Biochemist: The target is a phage protein from Ligilactobacillus saerimneri: MAINLDERLNKTLTFTIGEKDYELAYSDDLVKETSNVMLSLADMQKQAEKISEKDTDEMSIEEQVKYVNNSIDKIHNAYVTALDNILGAGEGERLYNYYDHSTNRLATILDLLNEELQNAQKKQHVNRKQRRQAKYKSNQRD

The starting minibinder is: DEEDEEDEAEAAAFFDRFRRYRYRYDAIMFLIYKIRKFVRAMADGGGDSEEEAEYVRELFRELLRELKNLAADVAE

A model of the two together, with the target as the first chain:
Amino acid sequence: MAINLDERLNKTLTFTIGEKDYELAYSDDLVKETSNVMLSLADMQKQAEKISEKDTDEMSIEEQVKYVNNSIDKIHNAYVTALDNILGAGEGERLYNYYDHSTNRLATILDLLNEELQNAQKKQHVNRKQRRQAKYKSNQRD
Amino acid sequence: DEEDEEDEAEAAAFFDRFRRYRYRYDAIMFLIYKIRKFVRAMADGGGDSEEEAEYVRELFRELLRELKNLAADVAE
């Protein structure tokens, strides 16, 4: 009788996003790519620190707009890259196009992936603990 | 056991950090889109008054301020 290690090691969830199904588990890739998105904002903070209050007074409106547009481009690229690495090559741009070029919708997708997969991992971990406790109690003679 | 408790705490800390990041992300994106919307409206109006330019600059200062505050939430 074979033991099914897949059932004991990993459990996946199926997500439907932009009319396509993905089978995902909580993974190092999810954590890594979520961290990379956060690091992109941290890099933007370091760049912002180079601009003093005096520098802001001397910037033209065109320079301010350019800064803003570069900022959203960087954020967009970070989310597209993260979703490509989590969902598959090309999927970040596909979903960006599917959701009307909305970076905020890509951010929502990453939020939901983290929330649902982390909750599923917690539930799987609790079940493993309950099985260990049940086995220990049944082996205990009272 | 102790390893399981450390793993749970580490995952919870990561999730808490990501939630704080998302709060800051929302504030930053709100300001970005507000600046872009207002500048687009100025261009459609055919003018760039001193009052309108100062309003954009004030929003830009607020954006930079939010970005500068971000590191305290994300770097942890």

All structures and effects on binding here are computed, not measured.

Round 1 is F14H/L64H. In the binder's first helix, Phe14 touches target Val31, Thr34 and Met38; in its second, Leu64 meets target Ala48, Ile51 and Tyr67. What happens?

Structural biologist: The variant is predicted to bind far worse, so the starting design stays the reference. His14 hydrogen-bonds to target Thr34, and His64 to the backbone of target Ala48 and Ile51. Those bonds may not repay the loss of hydrophobic packing, though either mutation could be responsible.

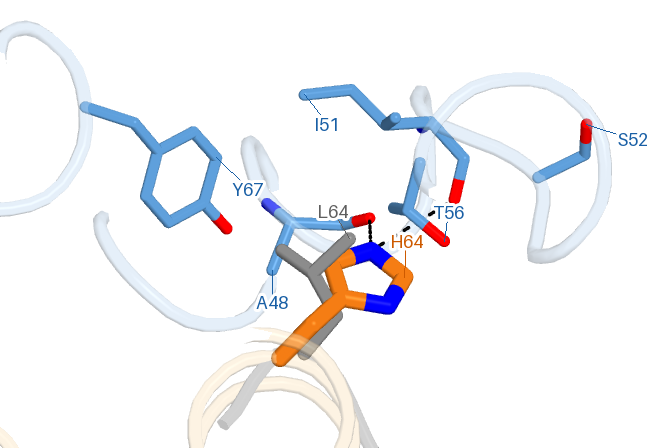
L64H near target Ala48, Ile51 and Tyr67, with the old side chain gray, the new one orange and target residues blue. Here and below, any dashes link polar atoms that lie close in one sampled model; some don't hold up in repeat predictions, and the text doesn't count them.

Biochemist: Round 2 is R36Y/L67Y. Binder Arg36 touches target Val68 and hydrogen-bonds to Asn69, while binder Leu67 rests on target Met44 and Ala48.

Structural biologist: The pair is predicted to impair binding severely. Both tyrosines retain those partners, and the one at 67 adds target Tyr67 and Ser71. However, binder Tyr21 and Tyr25 lose hydrogen bonds, so the rings may be shifting the fit elsewhere.

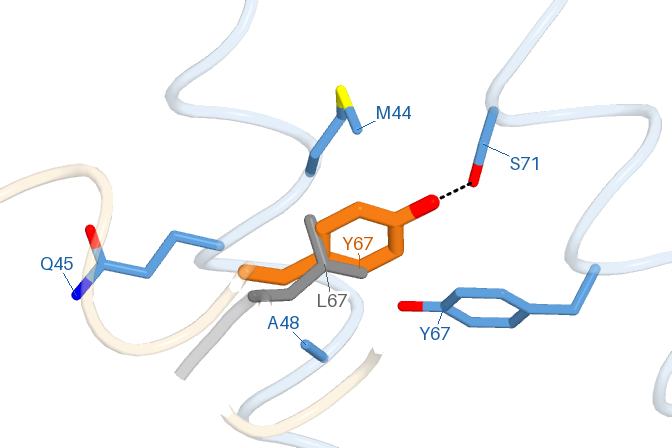
L67Y beside target Met44, Ala48, Tyr67 and Ser71.

Biochemist: Round 3 is V56Q/K68R, in the second helix. Binder Val56 contacts target Ile61; binder Lys68 reaches target Ala48, Glu49 and the Ile51 backbone.

Structural biologist: It underperforms badly in silico. Arg68 preserves the lysine's contacts, but Gln56 only grazes target Ile61 and Gln64. A polar amide may suit that isoleucine poorly, although the two mutations cannot be separated.

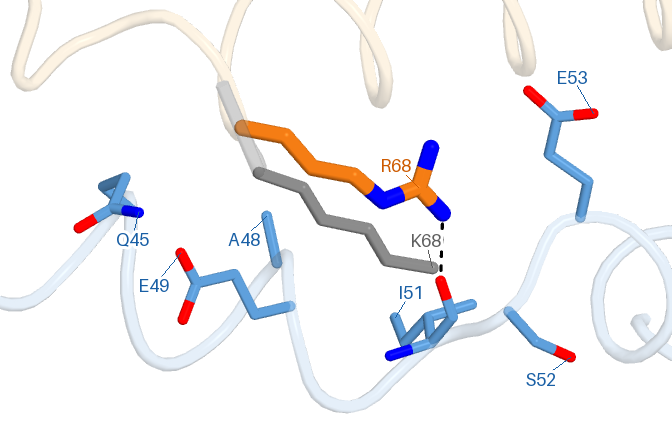
K68R with target Gln45, Ala48, Glu49 and Ile51.

Biochemist: Round 4 is F14H/I32L/V39L. Besides Phe14, this changes binder Ile32, against target Val68 and Ile72, and binder Val39, against target Val65.

Structural biologist: The combination is predicted to be harmless, with no gain, so it is not kept. His14 again bonds to target Thr34, while Leu32 adds target Ser71 and Leu39 adds Gln64. Tolerance of His14 here makes L64H the likelier problem in round 1.

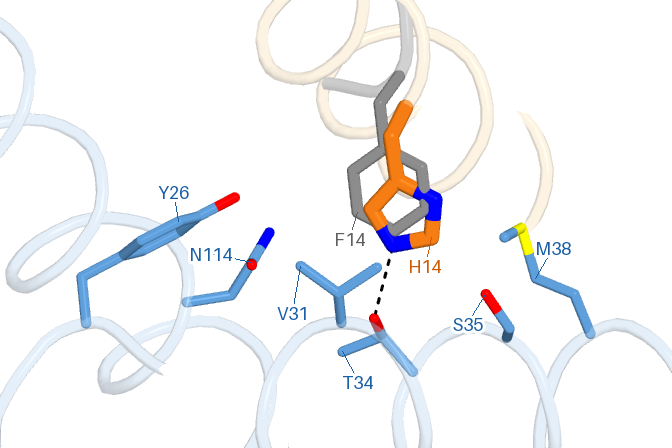
F14H among target Val31, Thr34, Ser35 and Met38.

Biochemist: Round 5 is Y21F/I32L/L67F. Binder Tyr21 lies against target Val37, Met38 and Leu41 and hydrogen-bonds to Tyr79. Binder Ile32 and Leu67 have the partners already described.

Structural biologist: This is predicted to bind better, and all three mutations enter the reference. Phe21 gives up the hydrogen bond but keeps its packing, Leu32 again reaches target Ser71, and Phe67 covers target Met44 and Ala48. Rings without hydroxyls plausibly suit these greasy patches, but no single mutation can take the credit.

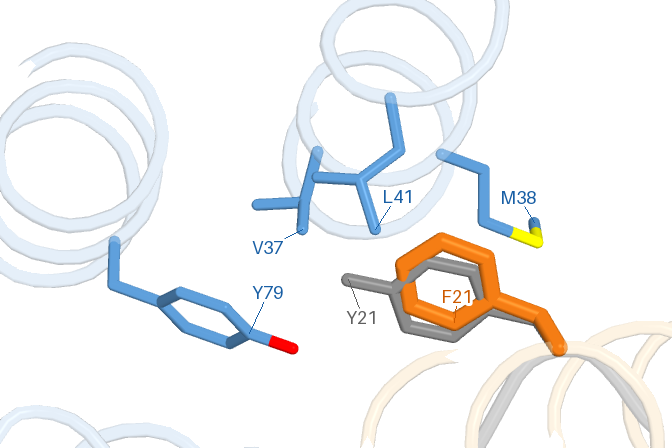
Y21F next to target Val37, Met38, Leu41 and Tyr79.

Biochemist: Round 6 is F15S/M29L. In the new reference, binder Phe15 touches target Tyr26, Asn114 and Gln118, and binder Met29 touches target Ile75 and Thr103.

Structural biologist: The change is predicted to be harmful. Ser15 offers only a hydrogen bond to target Gln118, and Leu29 trades its partners for target Asn104, which loses its bond to binder Tyr25. Reduced nonpolar coverage at either site could explain it.

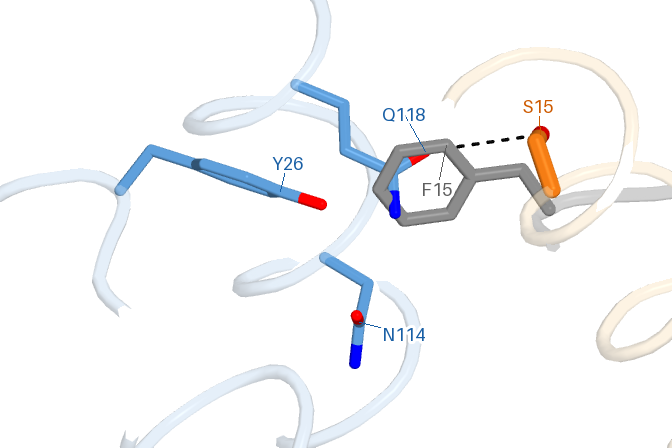
F15S facing target Tyr26, Asn114 and Gln118.

Biochemist: Round 7 is F15I/R22L, changing the same phenylalanine along with binder Arg22, which forms a salt bridge to target Asp111.

Structural biologist: It is predicted to bind worse. Ile15 still meets target Asn114 and Gln118 but misses Tyr26. Leu22 touches target Asp111, whose salt bridge passes to binder Arg19. A greasy side chain may sit poorly beside that carboxylate, but the cause is uncertain.

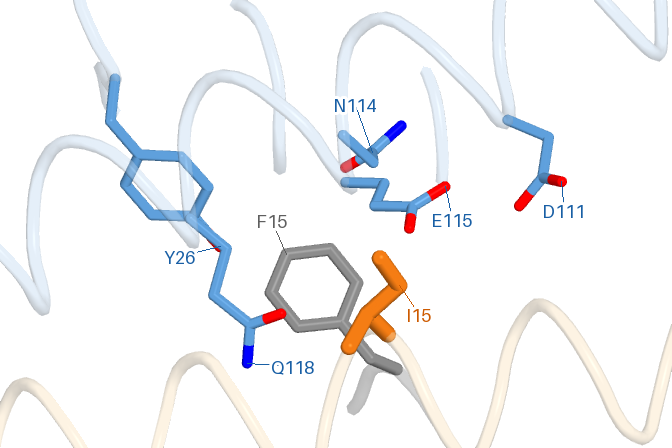
F15I near target Tyr26, Asn114 and Gln118.

Biochemist: Round 8 is F60M/F67K. Binder Phe60 sits among target Thr56, Met59, Gln64, Tyr67 and Val68, and binder Phe67 covers target Met44 and Ala48.

Structural biologist: Predicted binding is essentially unchanged, and the reference stands. Met60 retains target Gln64 and Tyr67. Lys67 lies along target Met44 and hydrogen-bonds to Tyr67 and Ser71, so its carbon chain and polar tip may together substitute for the ring.

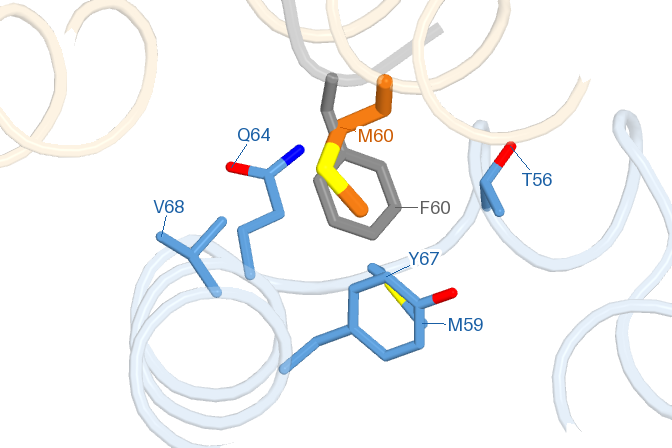
F60M amid target Thr56, Met59, Gln64, Tyr67 and Val68.

Biochemist: Round 9 is D4S/F15V. Binder Asp4, near the N-terminus, pairs with target Arg132, and binder Phe15 still faces target Tyr26, Asn114 and Gln118.

Structural biologist: These are predicted to be harmless but no help, and neither is kept. Ser4 hydrogen-bonds to target His125, and Val15 contacts target Asn114, Glu115 and Gln118. Position 15 apparently can do without a ring, which casts more suspicion on R22L in round 7.

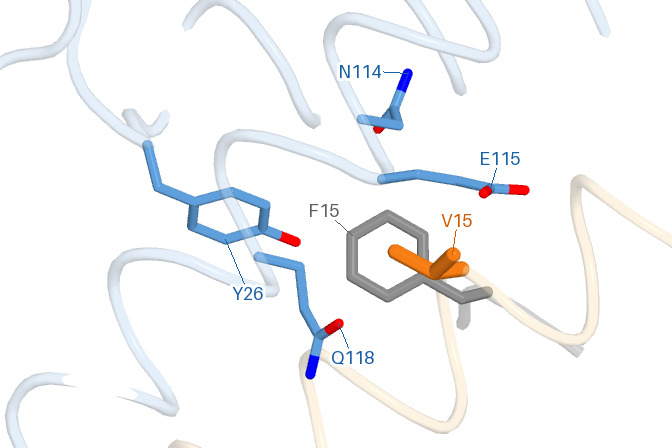
F15V with target Tyr26, Asn114, Glu115 and Gln118.

Biochemist: Round 10 is E8M/F60M. Binder Glu8 leans on target His125, while binder Phe60 occupies its site around target Met59 and Tyr67.

Structural biologist: The pair outperforms the reference in silico and replaces it. Met8 spans target Lys122 and His125, perhaps offering their side chains more nonpolar surface, and Met60 settles against target Met59 and Tyr67. Since F60M was neutral alongside F67K, E8M is a tempting explanation, but the lysine could have masked a benefit.

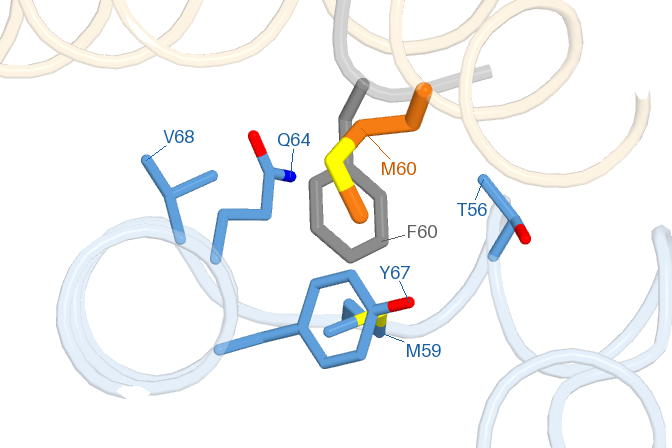
F60M beside target Met59, Gln64 and Tyr67.

Biochemist: Round 11 is D26M/V39L. Binder Asp26 has no lasting contact with the target, and binder Val39 touches target Val65.

Structural biologist: It is predicted to bind about equally well, so the reference remains. Met26 finds no stable partner either, and Leu39 adds target Gln64, as before. That extra reach seems to matter little.

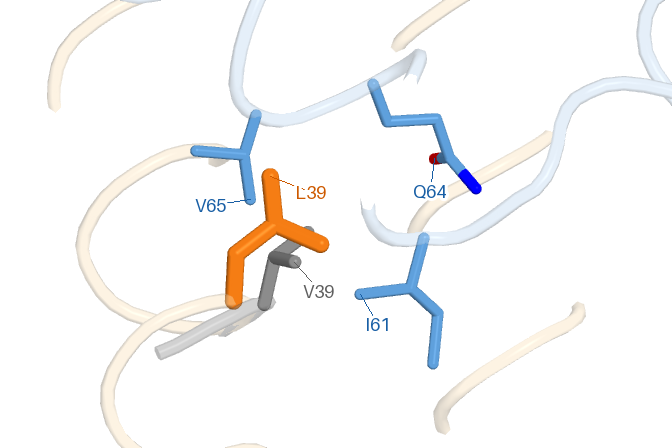
V39L near target Ile61, Gln64 and Val65.

Biochemist: Round 12 is F15K/L32R/R61G. Binder Phe15 now contacts target Asn114, Glu115 and Gln118, and binder Leu32 contacts target Val68, Ser71 and Ile72. Binder Arg61 touches target Glu53 and forms a salt bridge with Asp57.

Structural biologist: This is predicted to be very harmful. No reliable binding arrangement emerges, so the new contacts are unknown. Arginine at 32 would push a charge into a hydrophobic patch, and glycine at 61 removes a salt bridge and could weaken the helix. Lys15 may also contribute.

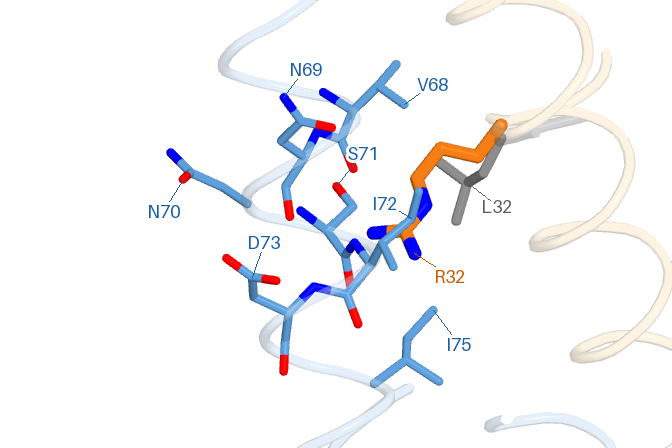
L32R, with the variant laid onto the earlier design's pose, near target Val68, Ser71 and Ile72.

Biochemist: Round 13 is E5D/A71F. Binder Glu5 hydrogen-bonds to target His125, and binder Ala71, late in the second helix, sits against target Ala42 and Gln45.

Structural biologist: Together they are predicted to impair binding. Asp5 keeps its bond and gains a salt bridge to target Lys129. Phe71 reaches target Met38, Leu41 and Ala42, but neighboring binder Leu70 loses Ala42. The ring may be too bulky where the helices approach closely.

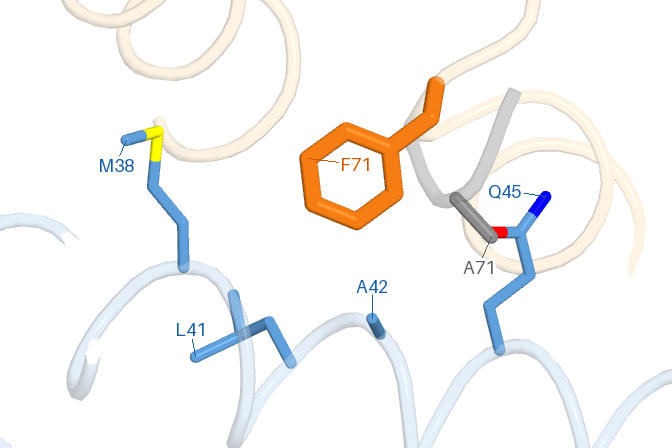
A71F against target Met38, Leu41, Ala42 and Gln45.

Biochemist: Round 14 is Y33F/R61Q/L70K. Binder Tyr33 touches target Ile72, binder Arg61 pairs with target Asp57, and binder Leu70 rests on target Leu41 and Ala42.

Structural biologist: The variant underperforms in silico. Phe33 keeps its partner, Gln61 exchanges the salt bridge for a hydrogen bond to target Thr56, and Lys70 merely brushes target Gln45. Losing the charge pair or the leucine's packing is the likely cost.

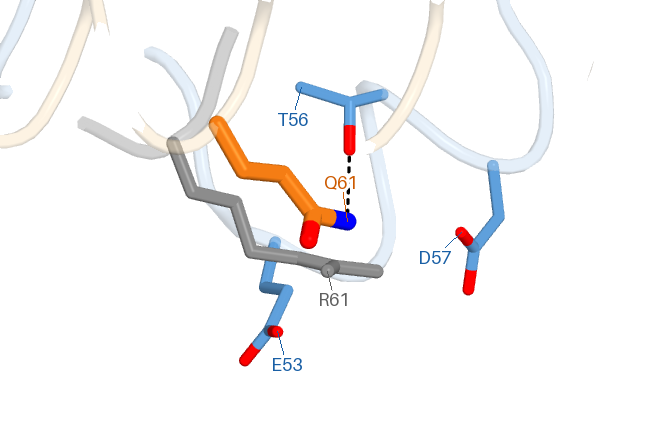
R61Q with target Glu53, Thr56 and Asp57.

Biochemist: Round 15 is R22T/Y33L/V39L. Binder Arg22 contacts target Ala107 and pairs with Asp111; binder Tyr33 and Val39 meet target Ile72 and Val65, respectively.

Structural biologist: The set is predicted to be harmless, without any advantage, and is dropped. Thr22 and Leu33 make only glancing contact, while Leu39 again adds target Gln64. The salt bridge at 22 therefore looks dispensable, and its loss alone probably does not explain round 7.

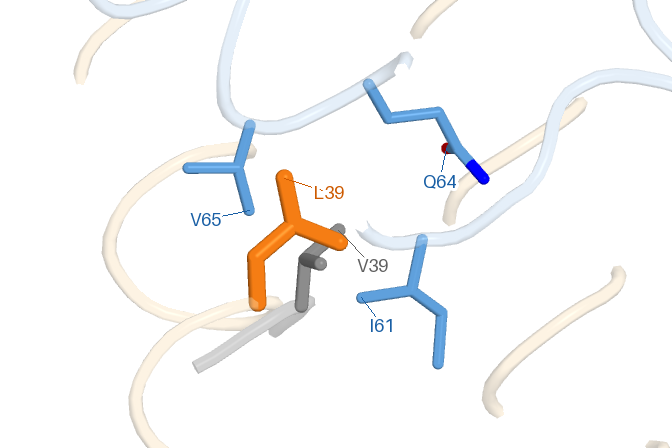
V39L facing target Ile61, Gln64 and Val65.

Biochemist: Round 16 is M42I/M60P. Binder Met42 touches target Ile61, and binder Met60 lies against target Met59 and Tyr67.

Structural biologist: It is predicted to bind worse. Ile42 scarcely reaches its partner, and Pro60 holds no consistent contact. Proline probably distorts the second helix, which would fit binder Arg61 losing its salt bridge and binder Leu64 leaving target Ile51 and Tyr67.

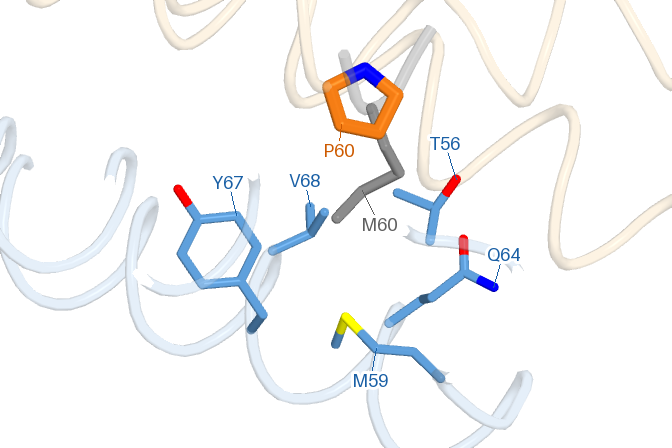
M60P near target Thr56, Met59 and Tyr67.

Biochemist: Round 17 is E5Y/R22H/L70W. Binder Glu5 bonds to target His125, binder Arg22 engages target Ala107 and Asp111, and binder Leu70 covers target Leu41 and Ala42.

Structural biologist: These are predicted to impair binding greatly. Tyr5 loses the hydrogen bond, and His22 keeps its neighbors without the salt bridge. Trp70 retains only target Leu41, and binder Ala71 also loses target Ala42. Crowding by tryptophan is plausible, though not isolated.

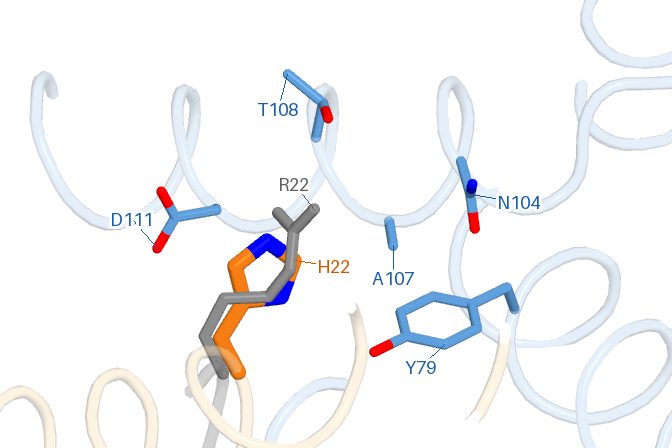
R22H beside target Ala107, Thr108 and Asp111.

Biochemist: Which design comes out best, and what does this target want?

Structural biologist: The round 10 design, carrying E8M/Y21F/I32L/F60M/L67F, is predicted to bind better than the start, with a confidently modelled interface: DEEDEEDMAEAAAFFDRFRRFRYRYDAIMFLLYKIRKFVRAMADGGGDSEEEAEYVRELMRELLREFKNLAADVAE

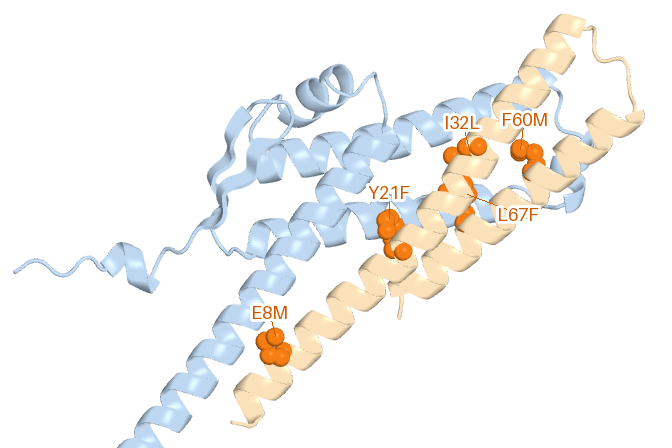
The final complex, with the target pale blue, the binder pale orange and side chains that differ from the start as orange spheres.

The predictions favor a long, mostly hydrophobic face across both binder helices, though mutations always came in groups, so individual preferences are inferences. In the first helix, binder Phe14, Phe18 and Phe21 gather around target Met38, binder Tyr25 and Met29 cover target Ile75, and binder Leu32 meets target Val68 and Ile72. Position 18 and the tyrosine at 25 were never varied. Methionine appears to suit position 8, beside target Lys122 and His125, and position 15 takes phenylalanine or valine.

In the second helix, the predictions favor methionine at 60, leucine at 64 and 70, phenylalanine at 67 and a small residue at 71, with Arg61 facing target Asp57. Positions 4, 14, 26, 33 and 39 allow some variation, as do threonine at 22 and lysine at 67.

They argue against charge at 32 or 70, polar replacements at 56 or 64, large rings at 70 or 71, and proline or glycine within the second helix. Extra hydrogen bonds do not reliably improve predicted binding; preserving close nonpolar packing appears to matter more.